A phenylalanine sits on a surface helix of the enamine deaminase RidA from Hyphomicrobiales, among other nonpolar side chains and between stretches of loop. This patch is the target for an 80-residue helical minibinder. All the structures and binding effects that follow come from computation, not from experiment.

Target sequence: MMPVDYLKPKGMHQNPAFTQALVVPAGSRLVMIGGQNSVDSDGKLVDGDLGVQTTQALANLKLCLDAAGADIDDLVKVTIYIDGDLDIMPGFQSWVKFAGQPTNPPIVTVLKVLALGRPGVLVEIEATAVLPS

Starting binder: DEFEDLFDAAVEKNGDDNEKIFMTLYSALLIFFPEEDEIDEEELREEYEEYKGDDDDLEGLYRTFRRKYYRFARLKRRRQ

This is the structural model for those sequences.
């Protein structure tokens, strides 16, 4: 089984926080993780600032990874939607506590949006992980 | 403060891997101060070696990145 090929395209700016592109080999299993927000196990929004809500959303993402038998290092793509009025630093700090500096960082997209789908939600995170067959 | 929280997060998760701590802090400067032309990896490594001296990689990392963070934060506020 071939590993994920993390590309470093020539002529592109390098940032250690993310990979620009990668190739998933044939036969891999994709772990498709739907958007996670700060809803707890009781279905209630965990109140708090962006840092608190990002921490809960990442905890929920970890539960999804655990259910698939995946690890944080198996993440290949993360898309983060943040309320547009917010400074993203508290969310970035929560991400650092969650993932640190992985040897092979995922693809990362961060978007500031007008609103998220549930009132009071400040962040939503969707992701993809890759496991061997 | 904000930098201390970032630094603590980087150390806590990356452990004793100073290269990973460096890269975390460097990426933070790139992300949060995209208008700054003076964010250069090689220069940051030179400053880190100078501040660390013979002894403490974490002290070198802390001094290097704290200095840059607050310098750039001050410049950003002045533009507003």
């Amino acid at each position: 089984m071939m590993p994920v090929d993390y590309l470093k395209p020539k002529g592109m700016h390098q940032n250690p926080a993310f990979t620009q592109a990668l190739v998933v080999p044939a036969g891999s299993r994709l772990v498709m993780i739907g958007g996670q927000n700060s809803v707890d196990s009781d279905g209630k929004l965990v109140d708090g600032d962006l840092g608190v809500q990002t921490t809960q959303a990442l905890a929920n993402l970890k539960l999804c990874l655990d259910a698939a038998g995946a690890d944080i290092d198996d993440l290949v793509k993360v898309t983060i939607y943040i309320d547009g009025d917010l400074d993203i630093m508290p969310g970035f700090q929560s991400w650092v506590k969650f993932a640190g500096q992985p040897t092979n960082p995922p693809i990362v997209t961060v978007l500031k949006v007008l609103a998220l789908g549930r009132p009071g939600v400040l962040v939503e995170i969707e992701a993809t992980a890759v496991l061997p067959s | 403060d904000e930098f201390e929280d970032l630094f603590d997060a980087a150390v806590e998760k990356n452990g004793d891997d100073n290269e990973k701590i460096f890269m975390t802090l460097y990426s933070a400067l790139l992300i949060f101060f995209p208008e700054e032309d003076e964010i250069d990896e090689e220069e940051l490594r030179e400053e880190y070696e100078e501040y660390k001296g013979d002894d403490d990689d974490l002290e070198g990392l802390y001094r290097t990145f704290r200095r840059k963070y607050y310098r750039f934060a001050r410049l950003k506020r002045r533009r507003q």

The phenylalanine is the target's Phe92, and its helix also presents Ile88, Met89, Gln93, Val96 and Lys97. One neighbouring loop runs from His13 to Ala17, another from Gly100 to Thr103. The binder approaches mainly with helices 1 and 2. Every mutation is in the binder, and each mutant is built on and compared with the reference, the best design so far.

## Mutant 1: positions 27 and 30

Problem: On helix 2, serine 27 lies against the target's Pro16 and Ala17, and leucine 30 against its His13 and Asn15. What follows from changing serine 27 to asparagine and leucine 30 to tyrosine?

Solution: Predicted affinity falls sharply, and no reliable bound structure emerges. Both side chains grow, so they may crowd the target loop, but their effects cannot be separated.

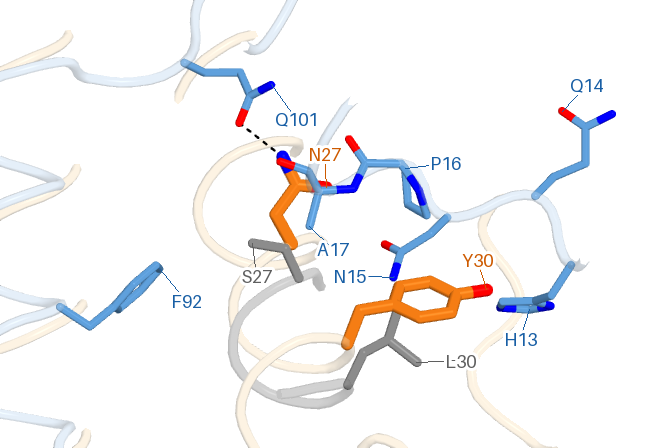
Serine 27 to asparagine and leucine 30 to tyrosine near the target's His13 to Ala17, with old side chains gray, new ones orange and target residues blue. In every panel, a dashed line is a polar contact in that particular model; only those that persist from model to model count as bonds in the text.

## Mutant 2: position 73

Problem: Alanine 73, on helix 4, has no lasting contact with the target. Does changing alanine 73 to glutamate matter?

Solution: The mutant is a better predicted binder and becomes the reference. Glu73 also stays clear of the target, although the binder's Leu6 now meets the target's Met89. The contacts offer no clear explanation.

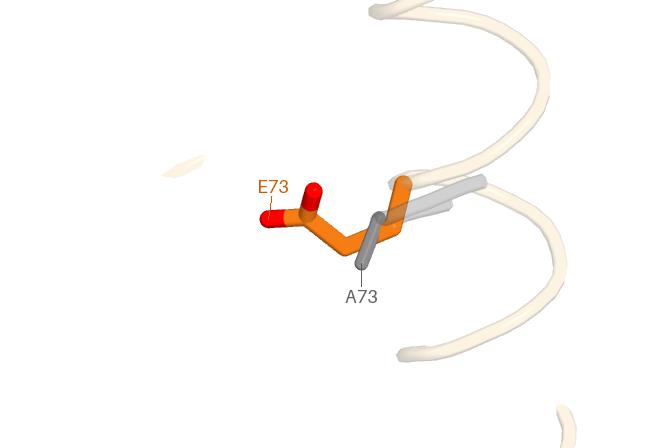
Alanine 73 to glutamate, with no target residue near enough to draw.

## Mutant 3: positions 12, 13 and 30

Problem: On helix 1, glutamate 12 touches the target's Lys97, while lysine 13 lies along Lys97 to Gly100 and hydrogen-bonds to the Phe98 backbone. Leucine 30 meets the target's His13 and Asn15. What if we change glutamate 12 to aspartate, lysine 13 to glutamine and leucine 30 to tyrosine?

Solution: These mutations are expected to hurt badly, and the binder cannot be placed with confidence. Tyr30 recurs from mutant 1, which makes it a suspect, but losing the lysine could matter as much.

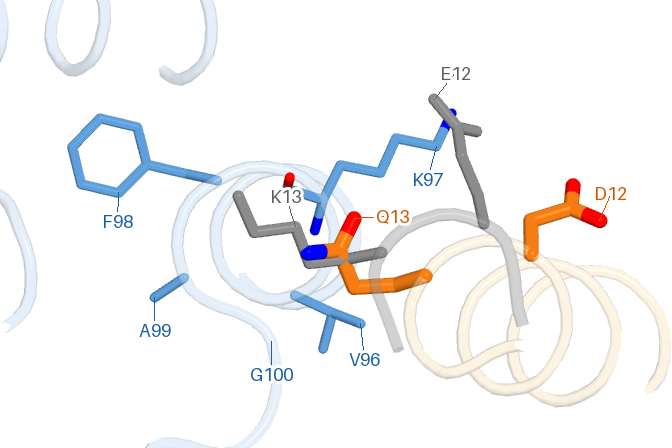
Lysine 13 to glutamine and glutamate 12 to aspartate beside the target's Val96 to Gly100.

## Mutant 4: positions 13 and 31

Problem: Lysine 13 bonds to the target's Phe98 backbone, and isoleucine 31, on helix 2, rests on Phe92. How does the binder fare on changing lysine 13 to phenylalanine and isoleucine 31 to serine?

Solution: It is a far poorer predicted binder, with no trustworthy complex. Phenylalanine's ring cannot donate the hydrogen bond, and serine offers little nonpolar surface to Phe92. Either loss could be responsible.

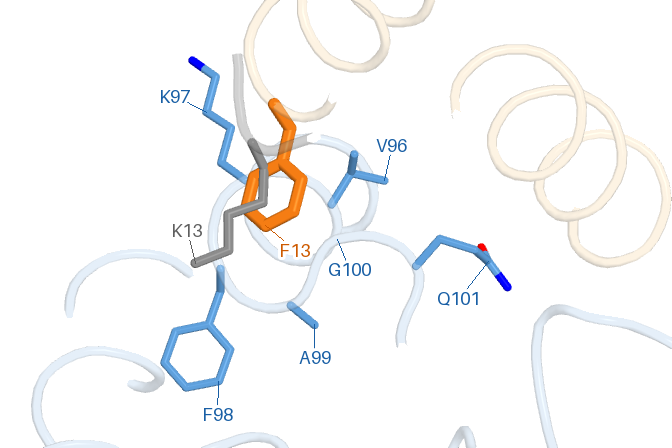
Lysine 13 to phenylalanine beside the target's Val96 to Gln101.

## Mutant 5: positions 23, 24 and 47

Problem: On helix 2, methionine 23 touches the target's Pro16 and Gln101, and threonine 24 its Val96. Glutamate 47, on helix 3, has no stable partner on the target. What comes of changing methionine 23 to glutamine, threonine 24 to isoleucine and glutamate 47 to isoleucine?

Solution: Predicted affinity rises, and all three mutations enter the reference. Gln23 keeps the same partners, Ile24 extends from Val96 to Gly100 and Gln101, and Ile47 remains off the interface. The binder's Lys20 gains a hydrogen bond to the Gln101 backbone. A larger nonpolar residue beside Val96 plausibly helps, though no mutation is isolated.

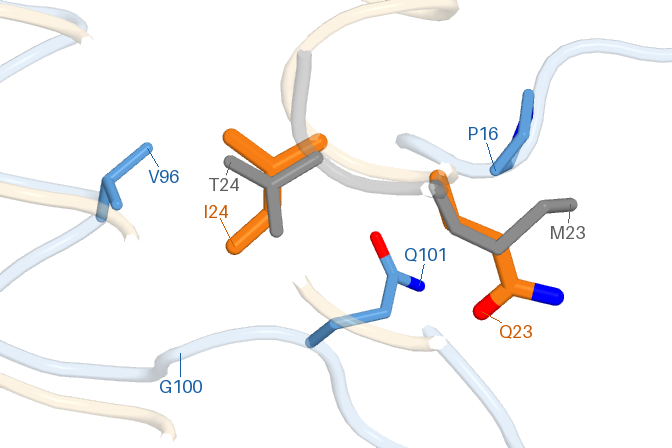
Threonine 24 to isoleucine and methionine 23 to glutamine with the target's Pro16, Val96, Gly100 and Gln101.

## Mutant 6: positions 23, 44 and 68

Problem: Glutamine 23 touches the target's Pro16 and Gln101. Leucine 44 on helix 3 and lysine 68 on helix 4 make no steady contact with it. What is the effect of changing glutamine 23 to methionine, leucine 44 to aspartate and lysine 68 to tyrosine?

Solution: Predicted affinity decreases. Met23 touches the same residues, and the other two stay off the interface, so contacts do not explain it. Aspartate, which suits helices poorly, might unsettle the binder's fold.

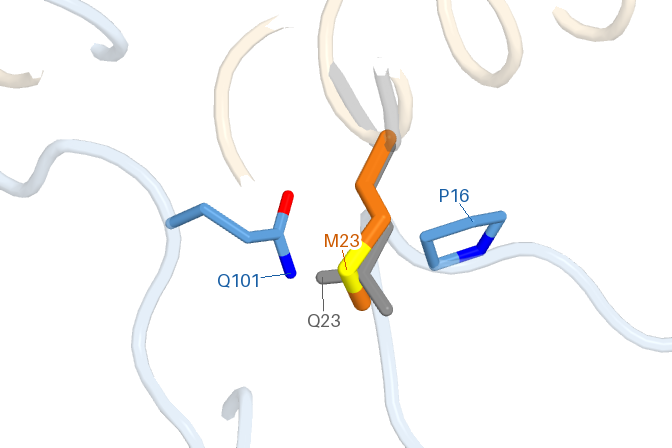
Glutamine 23 to methionine beside the target's Pro16 and Gln101.

## Mutant 7: positions 13, 14 and 24

Problem: Lysine 13 and asparagine 14, on helix 1, bond to the backbone of the target's Phe98 and Gln101, respectively. Isoleucine 24 meets Val96, Gly100 and Gln101. What happens on changing lysine 13 to arginine, asparagine 14 to phenylalanine and isoleucine 24 to histidine?

Solution: The combination is predicted to be very harmful, leaving the binding mode uncertain. Arginine preserves the charge, but three bulky groups may be more than this stretch of target can accommodate.

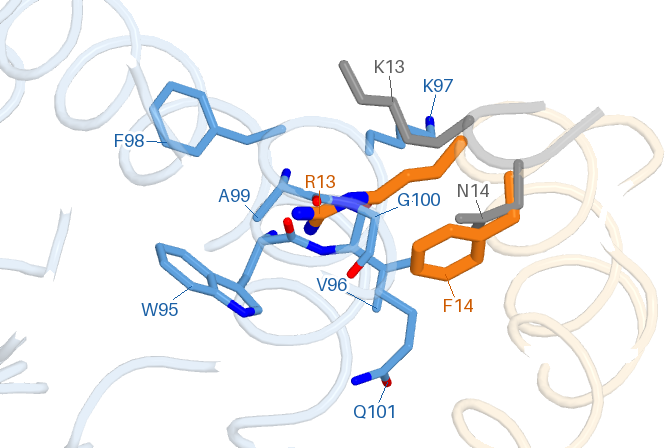
Lysine 13 to arginine and asparagine 14 to phenylalanine, laid onto the earlier design's pose beside the target's Trp95 to Gln101.

## Mutant 8: position 4

Problem: Glutamate 4, on helix 1, does not consistently touch the target. What does changing glutamate 4 to aspartate do?

Solution: It is predicted to be harmless but brings no gain, so the reference stands. Asp4 keeps the charge and likewise finds no partner, which probably explains the indifference.

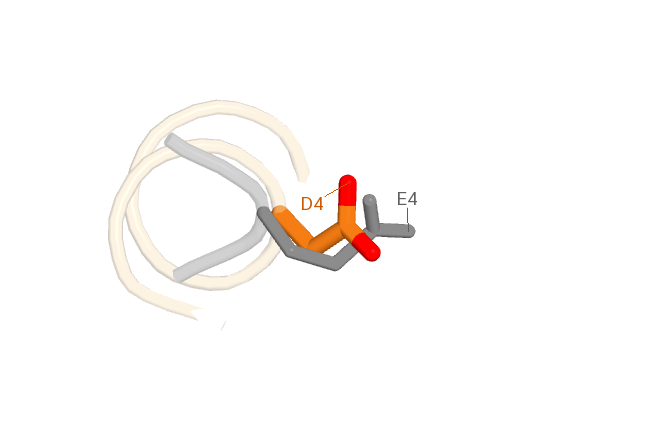
Glutamate 4 to aspartate, with no target residue near enough to draw.

## Mutant 9: positions 2 and 14

Problem: Glutamate 2, at the start of helix 1, sits near the target's Asp87, touches Met89 and bonds to Gln93 through its own backbone. Asparagine 14 bonds to the Gln101 backbone. What results from changing glutamate 2 to proline and asparagine 14 to leucine?

Solution: Predicted affinity increases, and this becomes the reference. Pro2 keeps the Gln93 bond, while Leu14 only grazes Gly100 and Gln101. The binder's Lys20 adds a hydrogen bond to the target's Thr103, although its Lys13, Ile24 and Ala28 lose touch with Ala99, Gly100 and Phe92, respectively. Proline suits a helix's first turn and removes a negative charge beside Asp87. That relief or the new bond may explain the gain, which belongs to the pair.

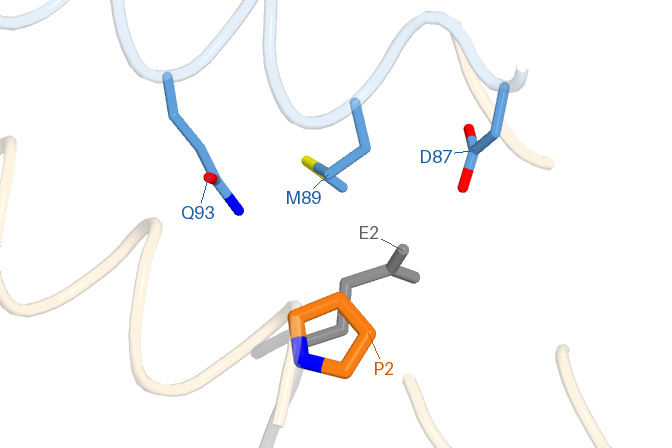
Glutamate 2 to proline near the target's Asp87, Met89 and Gln93.

## Mutant 10: positions 13 and 24

Problem: Lysine 13 touches the target's Lys97 and Gly100 and bonds to the Phe98 backbone. Isoleucine 24 meets Val96 and Gln101. How does changing lysine 13 to glutamate and isoleucine 24 to valine turn out?

Solution: The result is a poorer predicted binder. Val24 keeps its partners, but Glu13 touches only Lys97, and the binder's Lys20 loses Thr103. Backbone carbonyls at a helix end favor a positive donor, so glutamate is the likelier cause, even with Lys97 nearby.

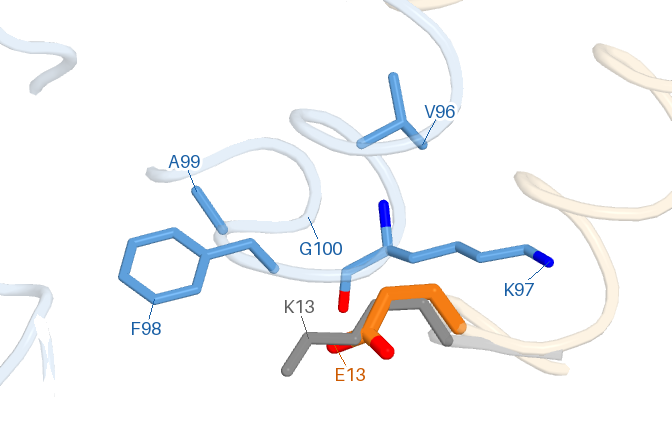
Lysine 13 to glutamate beside the target's Val96 to Gly100.

## Mutant 11: positions 6 and 23

Problem: Leucine 6, on helix 1, nestles against the target's Met89, Phe92 and Gln93, and glutamine 23 against Pro16 and Gln101. What if we change leucine 6 to phenylalanine and glutamine 23 to tyrosine?

Solution: Predicted affinity drops steeply, and no dependable complex is found. One or both rings may be too large for spaces that are already filled.

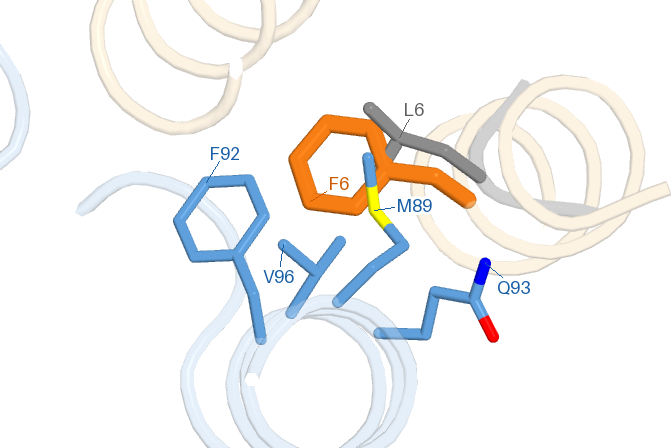
Leucine 6 to phenylalanine, laid onto the earlier design's pose beside the target's Met89, Phe92, Gln93 and Val96.

## Mutant 12: position 20

Problem: Lysine 20, on helix 2, lies along the target's Gln101 and hydrogen-bonds to its backbone and to Thr103. What does changing lysine 20 to histidine do?

Solution: This single mutation is expected to hurt greatly. His20 still touches Gln101 but makes neither bond, and the binder's Lys13 slips off the target's Lys97. The shorter, mostly neutral side chain apparently cannot bridge the loop.

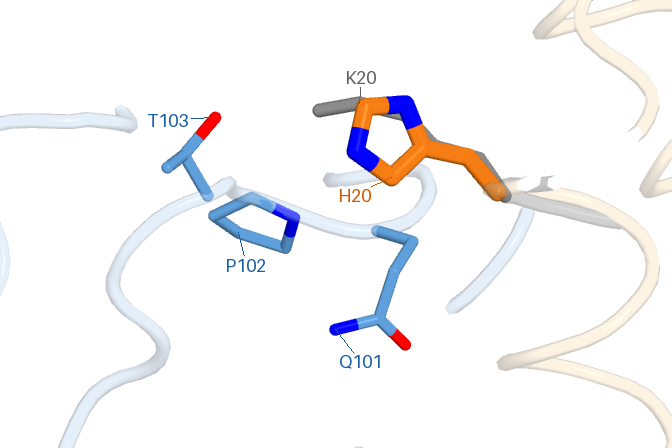
Lysine 20 to histidine beside the target's Gln101, Pro102 and Thr103.

## Mutant 13: position 20 again

Problem: Starting again from the lysine that bonds to the target's Gln101 and Thr103, what follows from changing lysine 20 to glutamine?

Solution: This too is a much poorer predicted binder. Gln20 retains the Gln101 contact and backbone bond but misses Thr103. Together, the two substitutions suggest that lysine's reach, its charge or both are needed here.

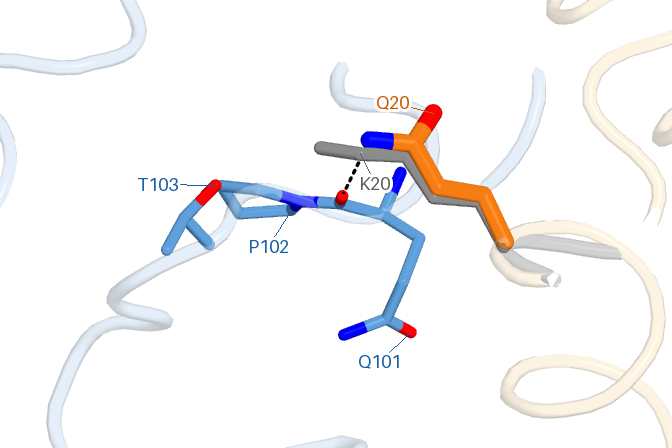
Lysine 20 to glutamine beside the target's Gln101, Pro102 and Thr103.

## Mutant 14: position 32

Problem: Phenylalanine 32, on helix 2, rests on the target's Ile88, Met89 and Phe92, close to Asp87. What is the effect of changing phenylalanine 32 to arginine?

Solution: Predicted affinity falls. Arg32 forms a salt bridge with Asp87 and keeps Met89, but leaves Ile88 and Phe92. Elsewhere, the binder's Tyr26 and Ser27 gain hydrogen bonds to the target's His13 and Asn15, and its Ile24 reaches Phe92. Meanwhile its Pro2, Leu6 and Ser27 lose Gln93, Met89 and Pro16, respectively. The new polar links apparently do not repay the lost nonpolar burial.

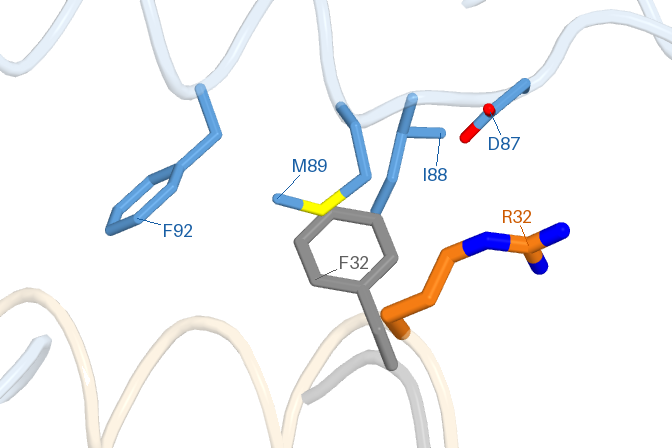
Phenylalanine 32 to arginine near the target's Asp87, Ile88, Met89 and Phe92.

## Mutant 15: positions 10, 23 and 30

Problem: Alanine 10, on helix 1, just brushes the target's Val96. Glutamine 23 meets Pro16 and Gln101, and leucine 30 meets His13 and Asn15. What comes of changing alanine 10 to valine, glutamine 23 to aspartate and leucine 30 to phenylalanine?

Solution: The set is predicted to be strongly harmful. Val10 adds little, Asp23 loses Gln101, and Phe30 loses Asn15. Despite some new contacts elsewhere, the binder's Lys20, Ile24 and Ser27 release Thr103, Gln101 and Pro16, respectively. Helix 2 seems to sit less well against both loops, with no single mutation clearly responsible.

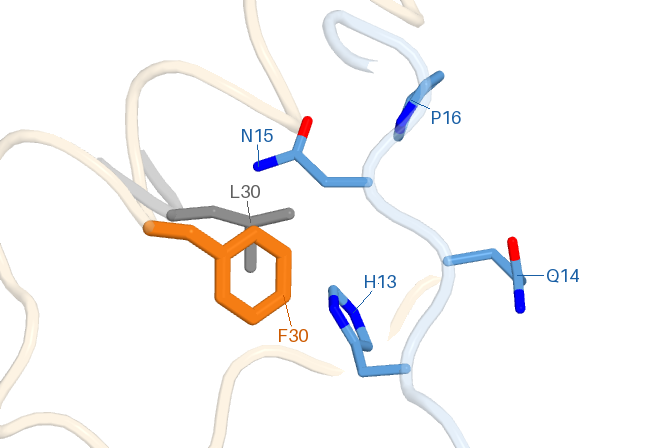
Leucine 30 to phenylalanine beside the target's His13 to Pro16.

## Mutant 16: positions 2, 13 and 23

Problem: Proline 2 bonds through its backbone to the target's Gln93, lysine 13 bonds to the Phe98 backbone, and glutamine 23 touches Pro16 and Gln101. What happens on changing proline 2 to glutamate, lysine 13 to glutamine and glutamine 23 to lysine?

Solution: Predicted affinity decreases. Glu2 regains Met89 but again brings negative charge near Asp87, Gln13 lacks the Phe98 bond, and Lys23 keeps the same partners. The binder's Lys20 and Ser27 also lose Thr103 and Pro16. Repulsion and missing hydrogen bonds probably both contribute.

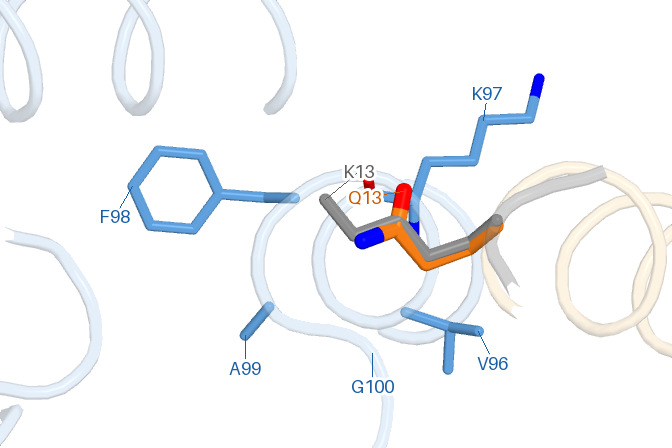
Lysine 13 to glutamine beside the target's Val96 to Gly100.

## Mutant 17: position 9

Problem: Alanine 9, on helix 1, lies against the target's Lys97. How does the binder respond to changing alanine 9 to glutamate?

Solution: The mutation is expected to hurt. Glu9 touches Lys97 without forming a salt bridge. The binder's Lys13 shifts its backbone bond from Phe98 to Lys97, and its Leu6 and Tyr69 lose Met89. The larger side chain may nudge helix 1 out of place.

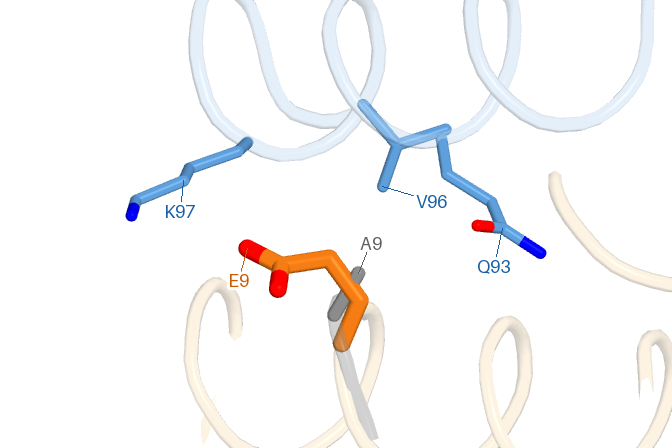
Alanine 9 to glutamate near the target's Gln93, Val96 and Lys97.

## What the target wants

The best design is mutant 9, a far better predicted binder than the start, with a confidently modelled interface. It carries Pro2, Leu14, Gln23, Ile24, Ile47 and Glu73.

Final binder: DPFEDLFDAAVEKLGDDNEKIFQILYSALLIFFPEEDEIDEEELREIYEEYKGDDDDLEGLYRTFRRKYYRFERLKRRRQ

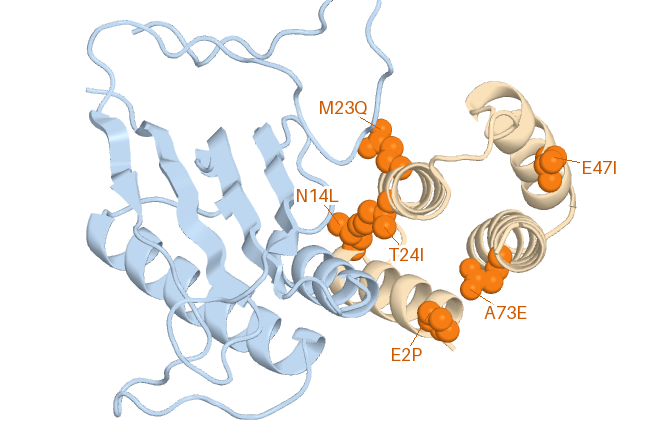
The final complex, with the target pale blue, the binder pale orange and side chains that differ from the start as orange spheres.

The predictions favor nonpolar cover for the target's helix. The binder's Leu6, Ile31, Phe32 and Tyr69 surround the patch formed by Ile88, Met89 and Phe92, while Ile24 meets Val96. A small residue suits position 9, opposite Lys97.

They also favor long, positive hydrogen-bond donors where that helix ends and the loop begins. The clearest case is the binder's Lys20, which bridges Gln101 and Thr103. Its Lys13, bonded to the Phe98 backbone, also appears valuable, though it is never mutated alone. Against the target's His13 to Ala17 loop, the favored design keeps Gln23, Tyr26, Ser27 and Leu30.

The predictions argue against replacing Lys20 with histidine or glutamine, trading Phe32 for a salt bridge, or putting glutamate at position 9. More tentatively, since these mutations come only in combinations, they discourage aromatic rings at binder positions 6, 23 and 30, and a negative charge at position 2, beside the target's Asp87.